# A nanobody against a PemK/MazF toxin

We start with a 122-residue nanobody that sits on its target with all three CDR loops in contact. The target is a PemK/MazF family toxin from a type II toxin-antitoxin system of Tsukamurella.

The toxin: MKRGEIWTGAGSGRASKPRPVVILQSDYFDATEAVTVCFLTSSERAMPLLRVPVPASPENGLSQDSWAMIDAVTTLKRANLRERVGVLEREHLITIGQRIPMFLGLAE

The starting nanobody: QVQLVESGGGLVQAGGSLRLSCAASGSISNFYLMGWYRQAPGKQRELVAVIDSKGRTKYADSVEGRSTISSDNAKNTVYLQLSSLKPEDTAVYYCNARRPLPDGDGGFYSYWGQGTQVTVSS

Predicted starting complex, target first:
Amino acid sequence: MKRGEIWTGAGSGRASKPRPVVILQSDYFDATEAVTVCFLTSSERAMPLLRVPVPASPENGLSQDSWAMIDAVTTLKRANLRERVGVLEREHLITIGQRIPMFLGLAE
Amino acid sequence: QVQLVESGGGLVQAGGSLRLSCAASGSISNFYLMGWYRQAPGKQRELVAVIDSKGRTKYADSVEGRSTISSDNAKNTVYLQLSSLKPEDTAVYYCNARRPLPDGDGGFYSYWGQGTQVTVSS
Repeated sequence: MKRGEIWTGAGSGRASKPRPVVILQSDYFDATEAVTVCFLTSSERAMPLLRVPVPASPENGLSQDSWAMIDAVTTLKRANLRERVGVLEREHLITIGQRIPMFLGLAE
Repeated sequence: QVQLVESGGGLVQAGGSLRLSCAASGSISNFYLMGWYRQAPGKQRELVAVIDSKGRTKYADSVEGRSTISSDNAKNTVYLQLSSLKPEDTAVYYCNARRPLPDGDGGFYSYWGQGTQVTVSS
């Protein structure tokens, strides 16, 4: 599990649908029980600063054109991420990495 | 119920070629992505090649230029042609196929074959 990979979060035995996530956490911090991620959604919304477009591709493995949700950064247990979907294209990962500090009020 | 059956593996000398086949059993109408992965002893499973329903492909750097993935959508079969084989290509090769979940929220069903051994001797 490495930064920029897309994984599916499986809620086995729960009613919630699995949703793909992008691993945001630096590989330097790979020993933590939980990992910091960003959700992807297939639901288009008019929020251009809070949604980074990620067109479906064979590299990223998404079934539909999706958007990274800048306002949906969270932590999940590594054990709950059961299957790697694919790898996010570098250009989109860079864009997400630029938007998150702005969202958190950390950009200069 | 989807079963994926790999064939075409075996022992081959370095510089040789193999064609791997993956046939889906049963009725399948909606695979959006199919492909091949491999796992050598003591290593993690890695991507080899994938093809989507639009015919777009992605190859691992290690096989680019010496592999071709193709599909026969009428037969739900995916082929991997490997050429200029090296001992480093020795692995179990797995077929994977993905169908979208009905809700369309980016989830998918993932189906794996049992694998076929490819062994490249020097």

Numbering runs sequentially along each chain, without an antibody scheme. CDR1 and CDR2 cover the toxin's loop from Ala56 to Ser63. CDR3 spreads from the toxin's Glu83–Val85 strand to its loops around Lys17, Ser42 and Gln64.

Every structure and binding outcome here is computed, and none is measured. Each mutant carries changes to the nanobody and is compared with the baseline, the best design so far.

## CDR1 and the CDR3 contacts

We first change Tyr32 to Ile and Leu101 to Met. Tyr32, in CDR1, rests on the toxin's Leu62 and Ser63 and hydrogen-bonds to its Gly61 backbone, while Leu101, in CDR3, has no regular partner. The mutant is predicted to destabilize the complex severely. No reliable binding pose emerges, and the lost ring is the likelier cause.

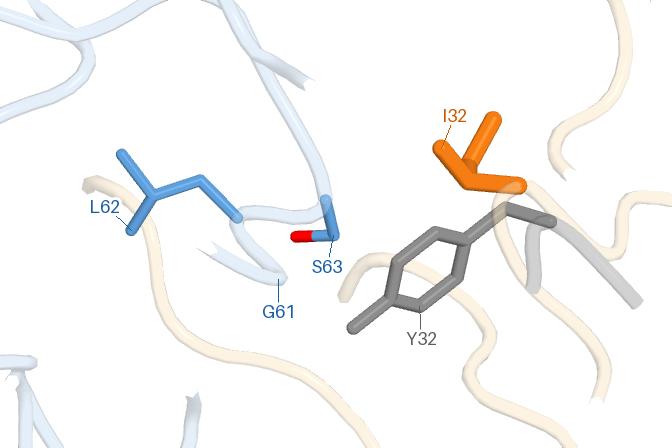
Tyr32 to Ile near the toxin's Gly61, Leu62 and Ser63, with the old side chain gray, the new one orange and toxin residues blue. Only one of the repeated predictions is pictured each time, with dashes for its possible hydrogen bonds; some don't hold up in repeat predictions, and the text doesn't count them.

Next, in CDR3, come Asp103 to Ser, Asp105 to Glu and Ser110 to Gly. The aspartates form salt bridges with the toxin's Lys17 and Arg19 respectively, and Ser110 hydrogen-bonds to its Glu83. Predicted stability is essentially unchanged, so the baseline stays. Ser103 still touches Lys17, Glu105 keeps the Arg19 bridge, and Gly110 lets go. The Lys17 bridge and Glu83 bond seem dispensable here.

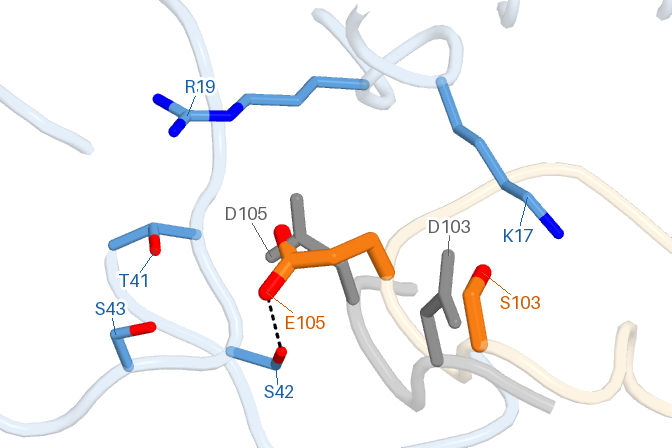
Asp105 to Glu and Asp103 to Ser, with the toxin's Lys17, Arg19 and Thr41–Ser43.

Now take Tyr32 to Asn, Arg56 to Ser and Phe108 to Ser. Alongside Tyr32's contacts, Arg56 in CDR2 bonds to the toxin's Ala56 backbone and leans on its Pro58, and Phe108 in CDR3 covers its Glu83 and Val85. The prediction is a sharp destabilization. Placement becomes uncertain, plausibly because small polar groups cannot replace so much packing.

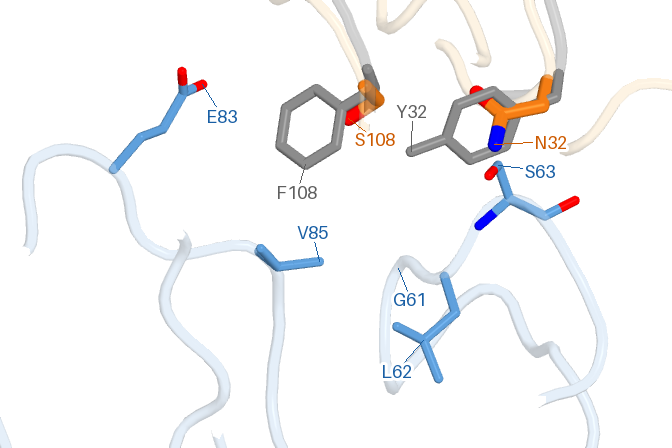
Phe108 to Ser and Tyr32 to Asn, overlaid on the baseline pose near the toxin's Gly61–Ser63, Glu83 and Val85.

Another mutant combines Tyr32 to Thr, Lys58 to Ile and Phe108 to Trp. It alters both rings we just met, plus a CDR2 lysine lying against the toxin's Pro58 and Glu59. This is predicted to destabilize the complex greatly. There is no dependable pose, and we cannot separate the three effects.

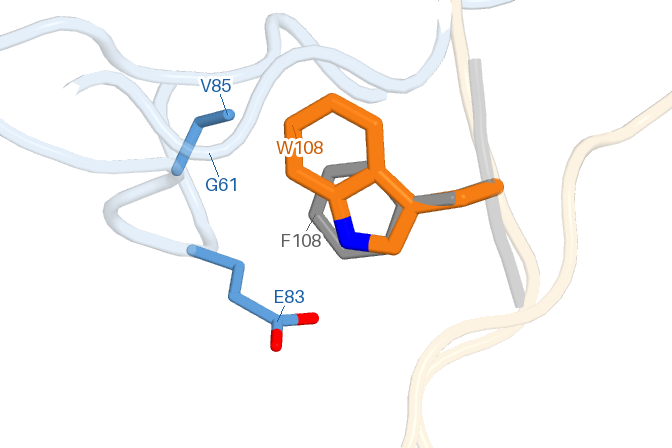
Phe108 to Trp, overlaid on the baseline pose beside the toxin's Gly61, Glu83 and Val85.

Within CDR3, we try Arg98 to Glu, Asp103 to Tyr and Gly107 to Ser. Arg98 bonds to the backbone of the toxin's Gly61, Arg84 and Val85, Asp103 pairs with its Lys17, and Gly107 grazes its Pro18 and Ser63. Strong destabilization is predicted, with no settled pose. Glutamate cannot donate arginine's hydrogen bonds and may also repel the toxin's Glu83.

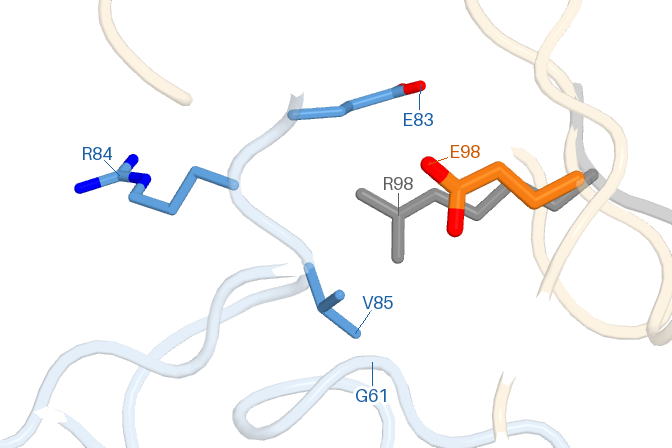
Arg98 to Glu, overlaid on the baseline pose with the toxin's Gly61 and Glu83–Val85.

What about Leu101 to Ile with Phe108 to Trp? Of the old residues, only Phe108 holds the toxin, at Glu83 and Val85. The pair is predicted to destabilize the complex heavily. Docking is unreliable, suggesting that tryptophan is too bulky, though the isoleucine could also disturb the loop.

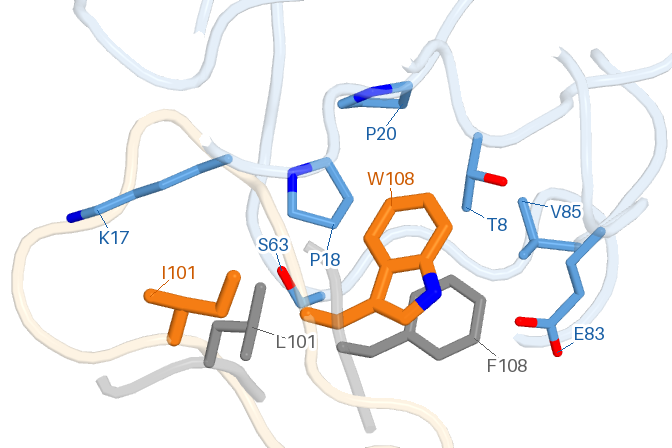
Phe108 to Trp and Leu101 to Ile, with toxin residues including Lys17, Glu83 and Val85.

## The CDR3 glycines and the loop around the toxin's Pro58

Here we have Leu33 to Arg, Asp52 to Ser and Gly104 to Pro. Leu33, in CDR1, lies on the toxin's Pro58, which Asp52 in CDR2 only brushes. Gly104's backbone bonds to the toxin's Ser42 and Gln64. The model predicts a much less stable complex and finds no trustworthy pose. Proline could distort CDR3, but no single change can be blamed.

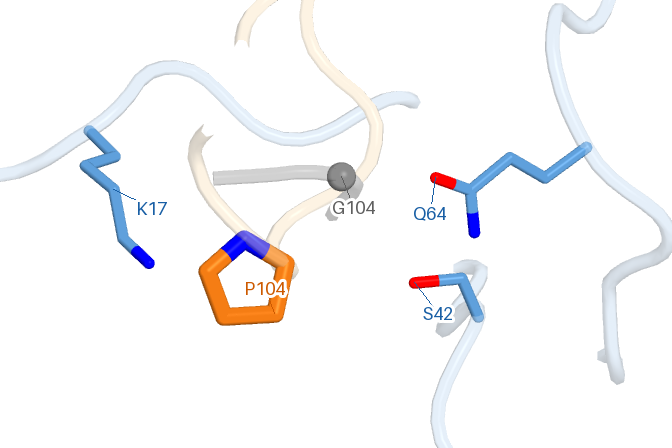
Gly104 to Pro, overlaid on the baseline pose near the toxin's Lys17, Ser42 and Gln64.

Then we change Thr57 to Tyr, Gly104 to Asp and Gly107 to Pro. Thr57 skims the toxin's Pro58 and Gly107 its Pro18 and Ser63, while Gly104 makes those backbone bonds. This mutant is predicted to destabilize the complex. Asp104 keeps only the Gln64 bond, Tyr57 and Pro107 make little contact, and Asp103 leaves the toxin's Lys17. Replacing both glycines probably reshapes the loop.

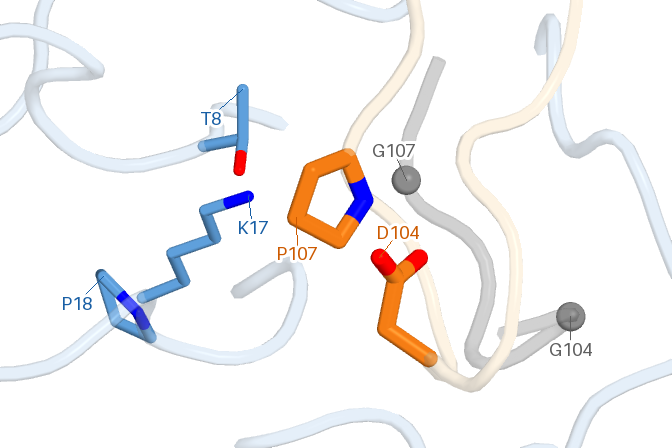
Gly104 to Asp and Gly107 to Pro near the toxin's Thr8, Lys17 and Pro18, with the old binder overlaid on the new pose.

Arg56 to Asn with Gly104 to Pro alters the residues bonded to the toxin's Ala56 and to its Ser42 and Gln64. Predicted stability falls. Asn56 still meets Pro58, as does Asp52 now, but the Ala56 bond is gone, and Pro104 bonds only to Ser42. Asparagine is probably too short, and proline has no backbone NH to donate.

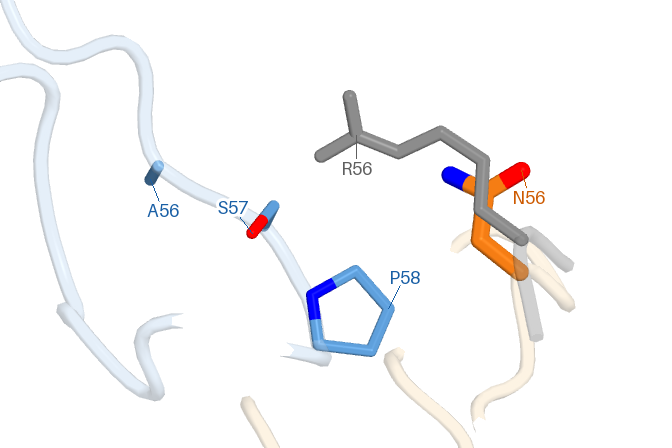
Arg56 to Asn beside the toxin's Ala56, Ser57 and Pro58.

Consider Arg98 to Gln with Gly106 to Tyr. Arg98 grips the toxin's backbone, while Gly106 hovers near its Pro20, Ser42 and Ser63. These changes are predicted to destabilize the complex drastically. No convincing pose remains, perhaps because glutamine lacks arginine's reach and charge, or because tyrosine crowds the site.

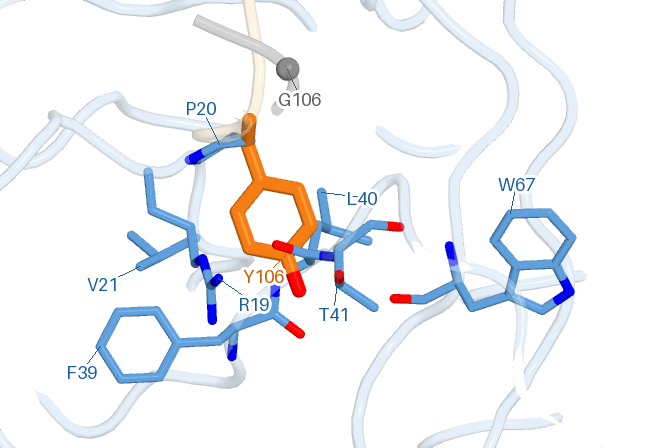
Gly106 to Tyr, overlaid on the baseline pose among toxin residues including Pro20, Leu40 and Thr41.

Now we pair Tyr32 to Phe with Gly106 to Leu. Tyr32 supplies packing and the bond to the toxin's Gly61, whereas Gly106 has only glancing contacts. The mutant is predicted to stabilize the complex, and it becomes the baseline. Phe32 gives up the bond but stays on the toxin's Leu62 and Ser63. Leu106 nestles against its Pro20, Leu40, Thr41, Ser42, Gln64 and Ser66. Filling that space probably drives the gain, although neither change is tested alone.

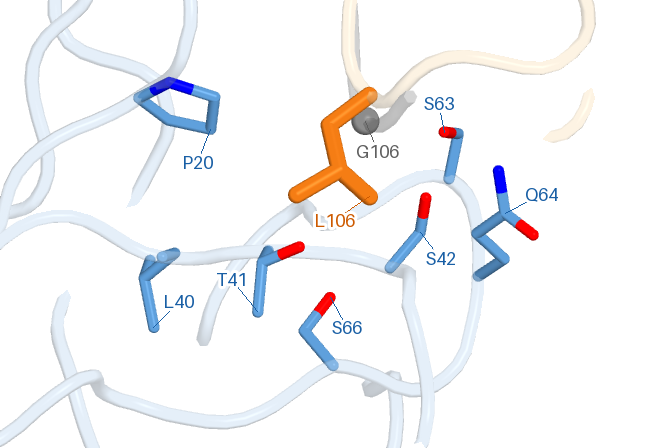
Gly106 to Leu among the toxin's Pro20, Leu40–Ser42, Ser63, Gln64 and Ser66.

## CDR2 and the base of CDR3

From this baseline we try Arg56 to His and Ser110 to Gly. Arg56 holds the toxin's Ala56 backbone, and Ser110 now bonds to its Ser12 as well as Glu83. A large destabilization is predicted. His56 keeps only the Pro58 packing, and Gly110 disengages. Glycine was tolerated earlier, which points toward Arg56, although Ser110 now has more to lose.

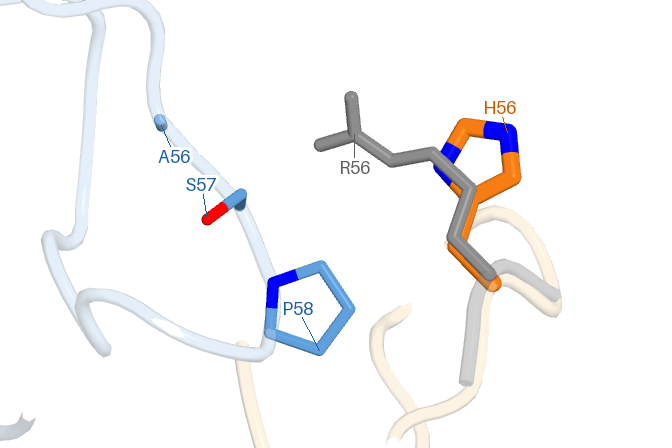
Arg56 to His beside the toxin's Ala56–Pro58.

Next are Phe32 to Leu, Asp52 to Glu and Ser110 to Gln. Phe32 covers the toxin's Leu62 and Ser63, Asp52 grazes its Pro58, and Ser110 bonds to its Ser12 and Glu83. The complex is predicted to be far less stable, and its pose is unresolved. This fits a need for a ring at position 32, without proving it.

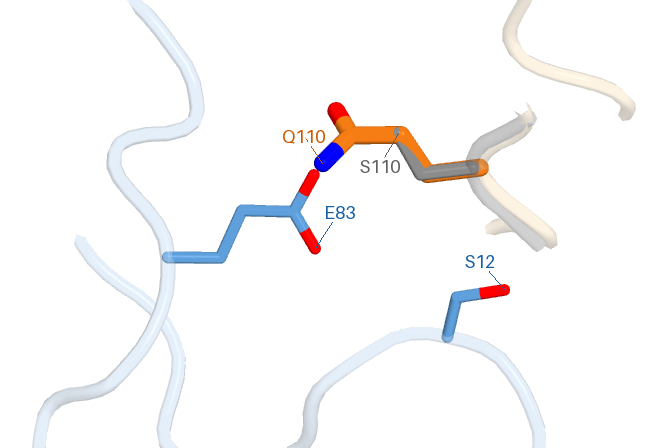
Ser110 to Gln, overlaid on the baseline pose near the toxin's Ser12 and Glu83.

We turn to Lys58 to Phe and Tyr109 to Phe. Lys58 lies along the toxin's Pro58 and Glu59, while Tyr109 in CDR3 scarcely reaches its Gly13. Together they are predicted to stabilize the complex, and both are carried forward. Phe58 keeps lysine's partners, and Phe109 has no persistent contact. Aromatic rings pack well on proline, which may explain the gain.

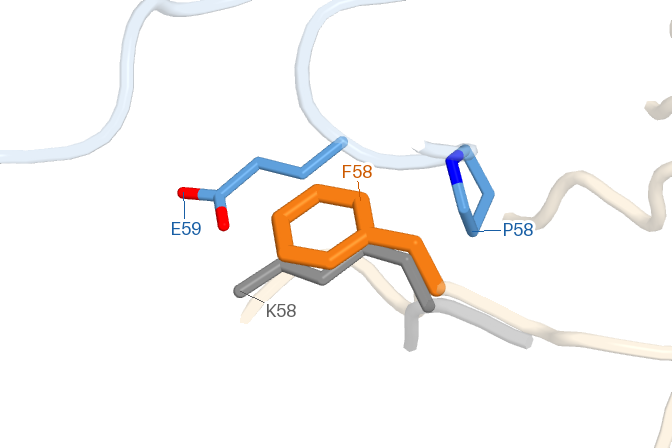
Lys58 to Phe against the toxin's Pro58 and Glu59.

Staying in CDR2, we make Arg56 to Ile and Thr57 to Met. Both old residues touch the toxin's Pro58, Thr57 only faintly, and Arg56 also bonds to its Ala56. The prediction is destabilization. The Pro58 contacts survive, but isoleucine's side chain cannot hydrogen-bond. New CDR3 contacts with the toxin's Gly13 and Ala15 apparently fail to compensate.

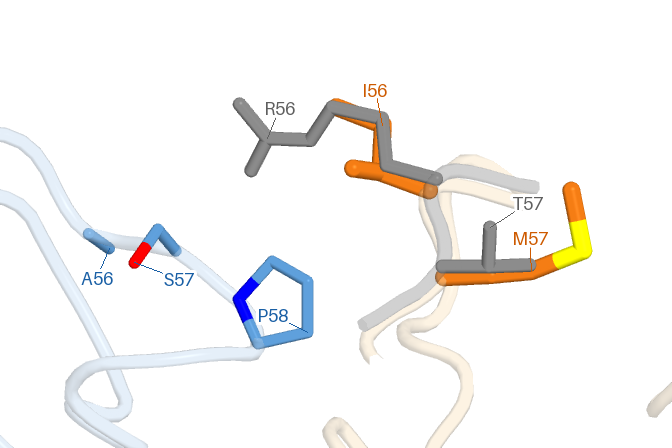
Arg56 to Ile and Thr57 to Met beside the toxin's Ala56–Pro58.

Then come Asp52 to Tyr and Phe58 to Tyr, at positions that respectively brush and rest on the toxin's Pro58. This mutant is predicted to destabilize the complex profoundly. No firm pose appears, and crowding by the much larger Tyr52 is one possible reason.

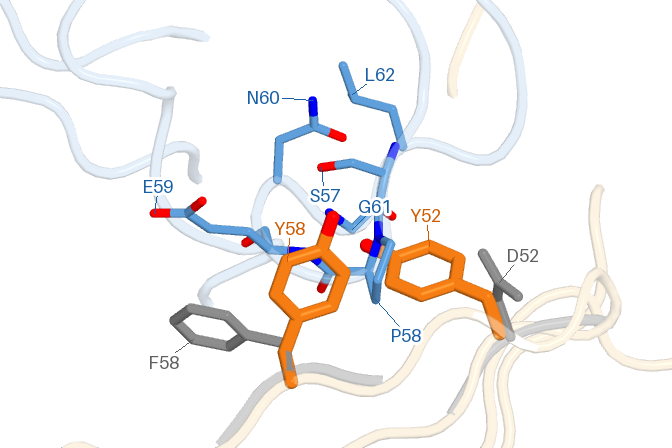
Phe58 to Tyr and Asp52 to Tyr, overlaid on the baseline pose along the toxin's Ser57–Leu62.

## CDR1 and the middle of CDR3

Now take Leu33 to Arg, Leu101 to Gly and Gly104 to Ala. Leu33 sits on the toxin's Pro58, Leu101 has no steady partner, and Gly104 bonds to the toxin's Ser42 and Gln64. The trio is predicted to stabilize the complex, giving a new baseline.

Arg33 bonds to the toxin's Pro58 backbone and packs on its Gly61. Ala104 trades the backbone bonds for contact with its Pro18, and Gly101 just reaches its Ser16. Asp103 picks up the toxin's Ala15 and Ser16, and Asp105 its Thr41, while Leu106 leaves its Ser66. CDR3 seems to resettle, so credit is hard to assign. Arg33 also appeared in a strongly destabilized mutant, so its context evidently matters.

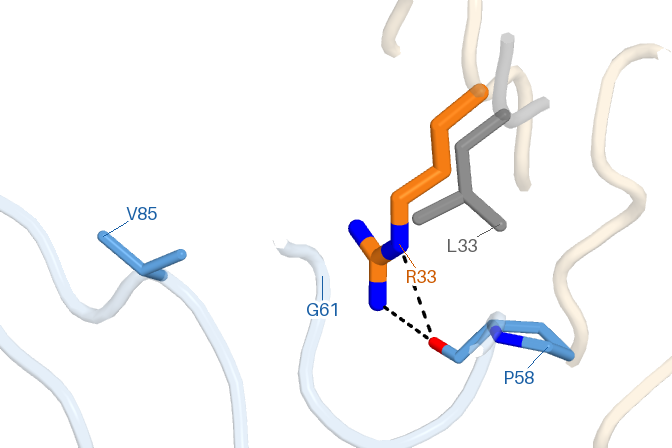
Leu33 to Arg with the toxin's Pro58, Gly61 and Val85.

We follow with Phe108 to Leu and Ser110 to Tyr. Phe108 now touches the toxin's Thr8, Lys17, Glu83 and Val85, and Ser110 bonds to its Glu83. Predicted stability drops steeply. Leu108 keeps a backbone bond to Lys17 but packs only on Val85. Tyr110 leans on Lys17 and Glu83 without hydrogen-bonding, and Arg98 loses a salt bridge it had formed with Glu83. Leucine probably underfills the site, while tyrosine may disrupt the polar network.

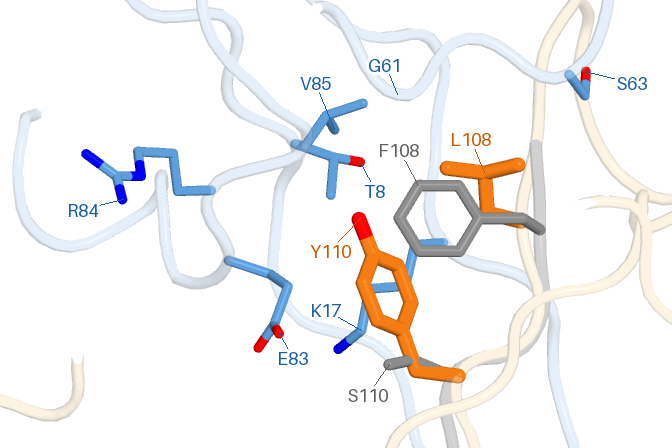
Phe108 to Leu and Ser110 to Tyr, with toxin residues including Thr8, Lys17 and Glu83–Val85.

Consider also Phe32 to Gln and Asp103 to Tyr. Phe32 lies on the toxin's Leu62 and Ser63, and Asp103 touches its Ala15 and hydrogen-bonds to its Ser16. The pair is predicted to destabilize the complex severely. The pose is indeterminate, and losing either the ring or the compact polar residue could be responsible.

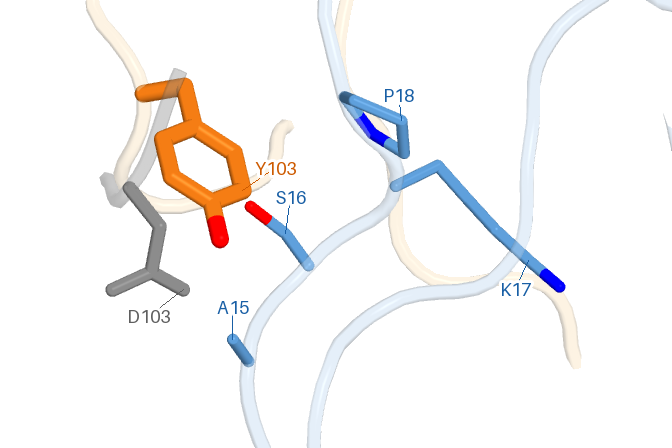
Asp103 to Tyr, overlaid on the baseline pose beside the toxin's Ala15–Pro18.

## The interface as a whole

The best design carries Tyr32 to Phe, Leu33 to Arg, Lys58 to Phe, Leu101 to Gly, Gly104 to Ala, Gly106 to Leu and Tyr109 to Phe. Its interface is confidently modelled, and its complex is predicted to be far more stable than the starting one.

Its sequence: QVQLVESGGGLVQAGGSLRLSCAASGSISNFFRMGWYRQAPGKQRELVAVIDSKGRTFYADSVEGRSTISSDNAKNTVYLQLSSLKPEDTAVYYCNARRPGPDADLGFFSYWGQGTQVTVSS

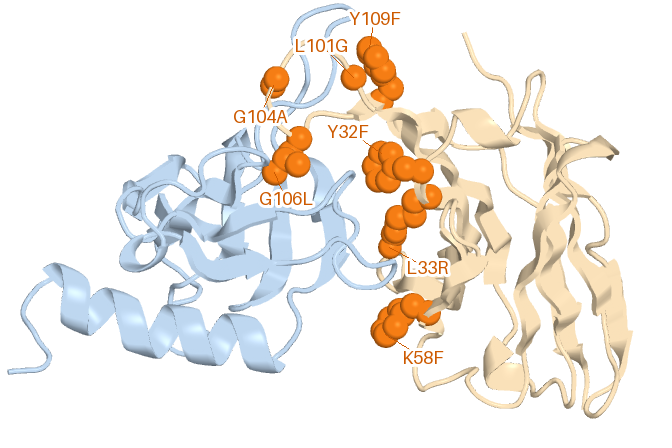
The whole complex, with the toxin pale blue, the nanobody pale orange and side chains that differ from the start as orange spheres.

So what does this toxin want? Remembering that the changes always came in groups, the predictions favor well-fitted nonpolar side chains at four nanobody positions. Phe32 covers the toxin's Leu62 and Ser63, Phe58 its Pro58, Leu106 the space by its Pro20 and Leu40, and Phe108 the patch from its Lys17 to Val85.

They also favor arginines that reach the toxin's backbone: Arg33 to Pro58, Arg56 to Ala56, and Arg98 to Arg84 and Val85, with a salt bridge to Glu83. An acid at nanobody position 105 suits the toxin's Arg19, and small residues suit positions 101, 103, 104 and 110.

The predictions argue against losing the ring at 32, resizing Phe108, or replacing Arg56 or Arg98. They also discourage proline at 104 and bulky rings at 52, 103 or 110.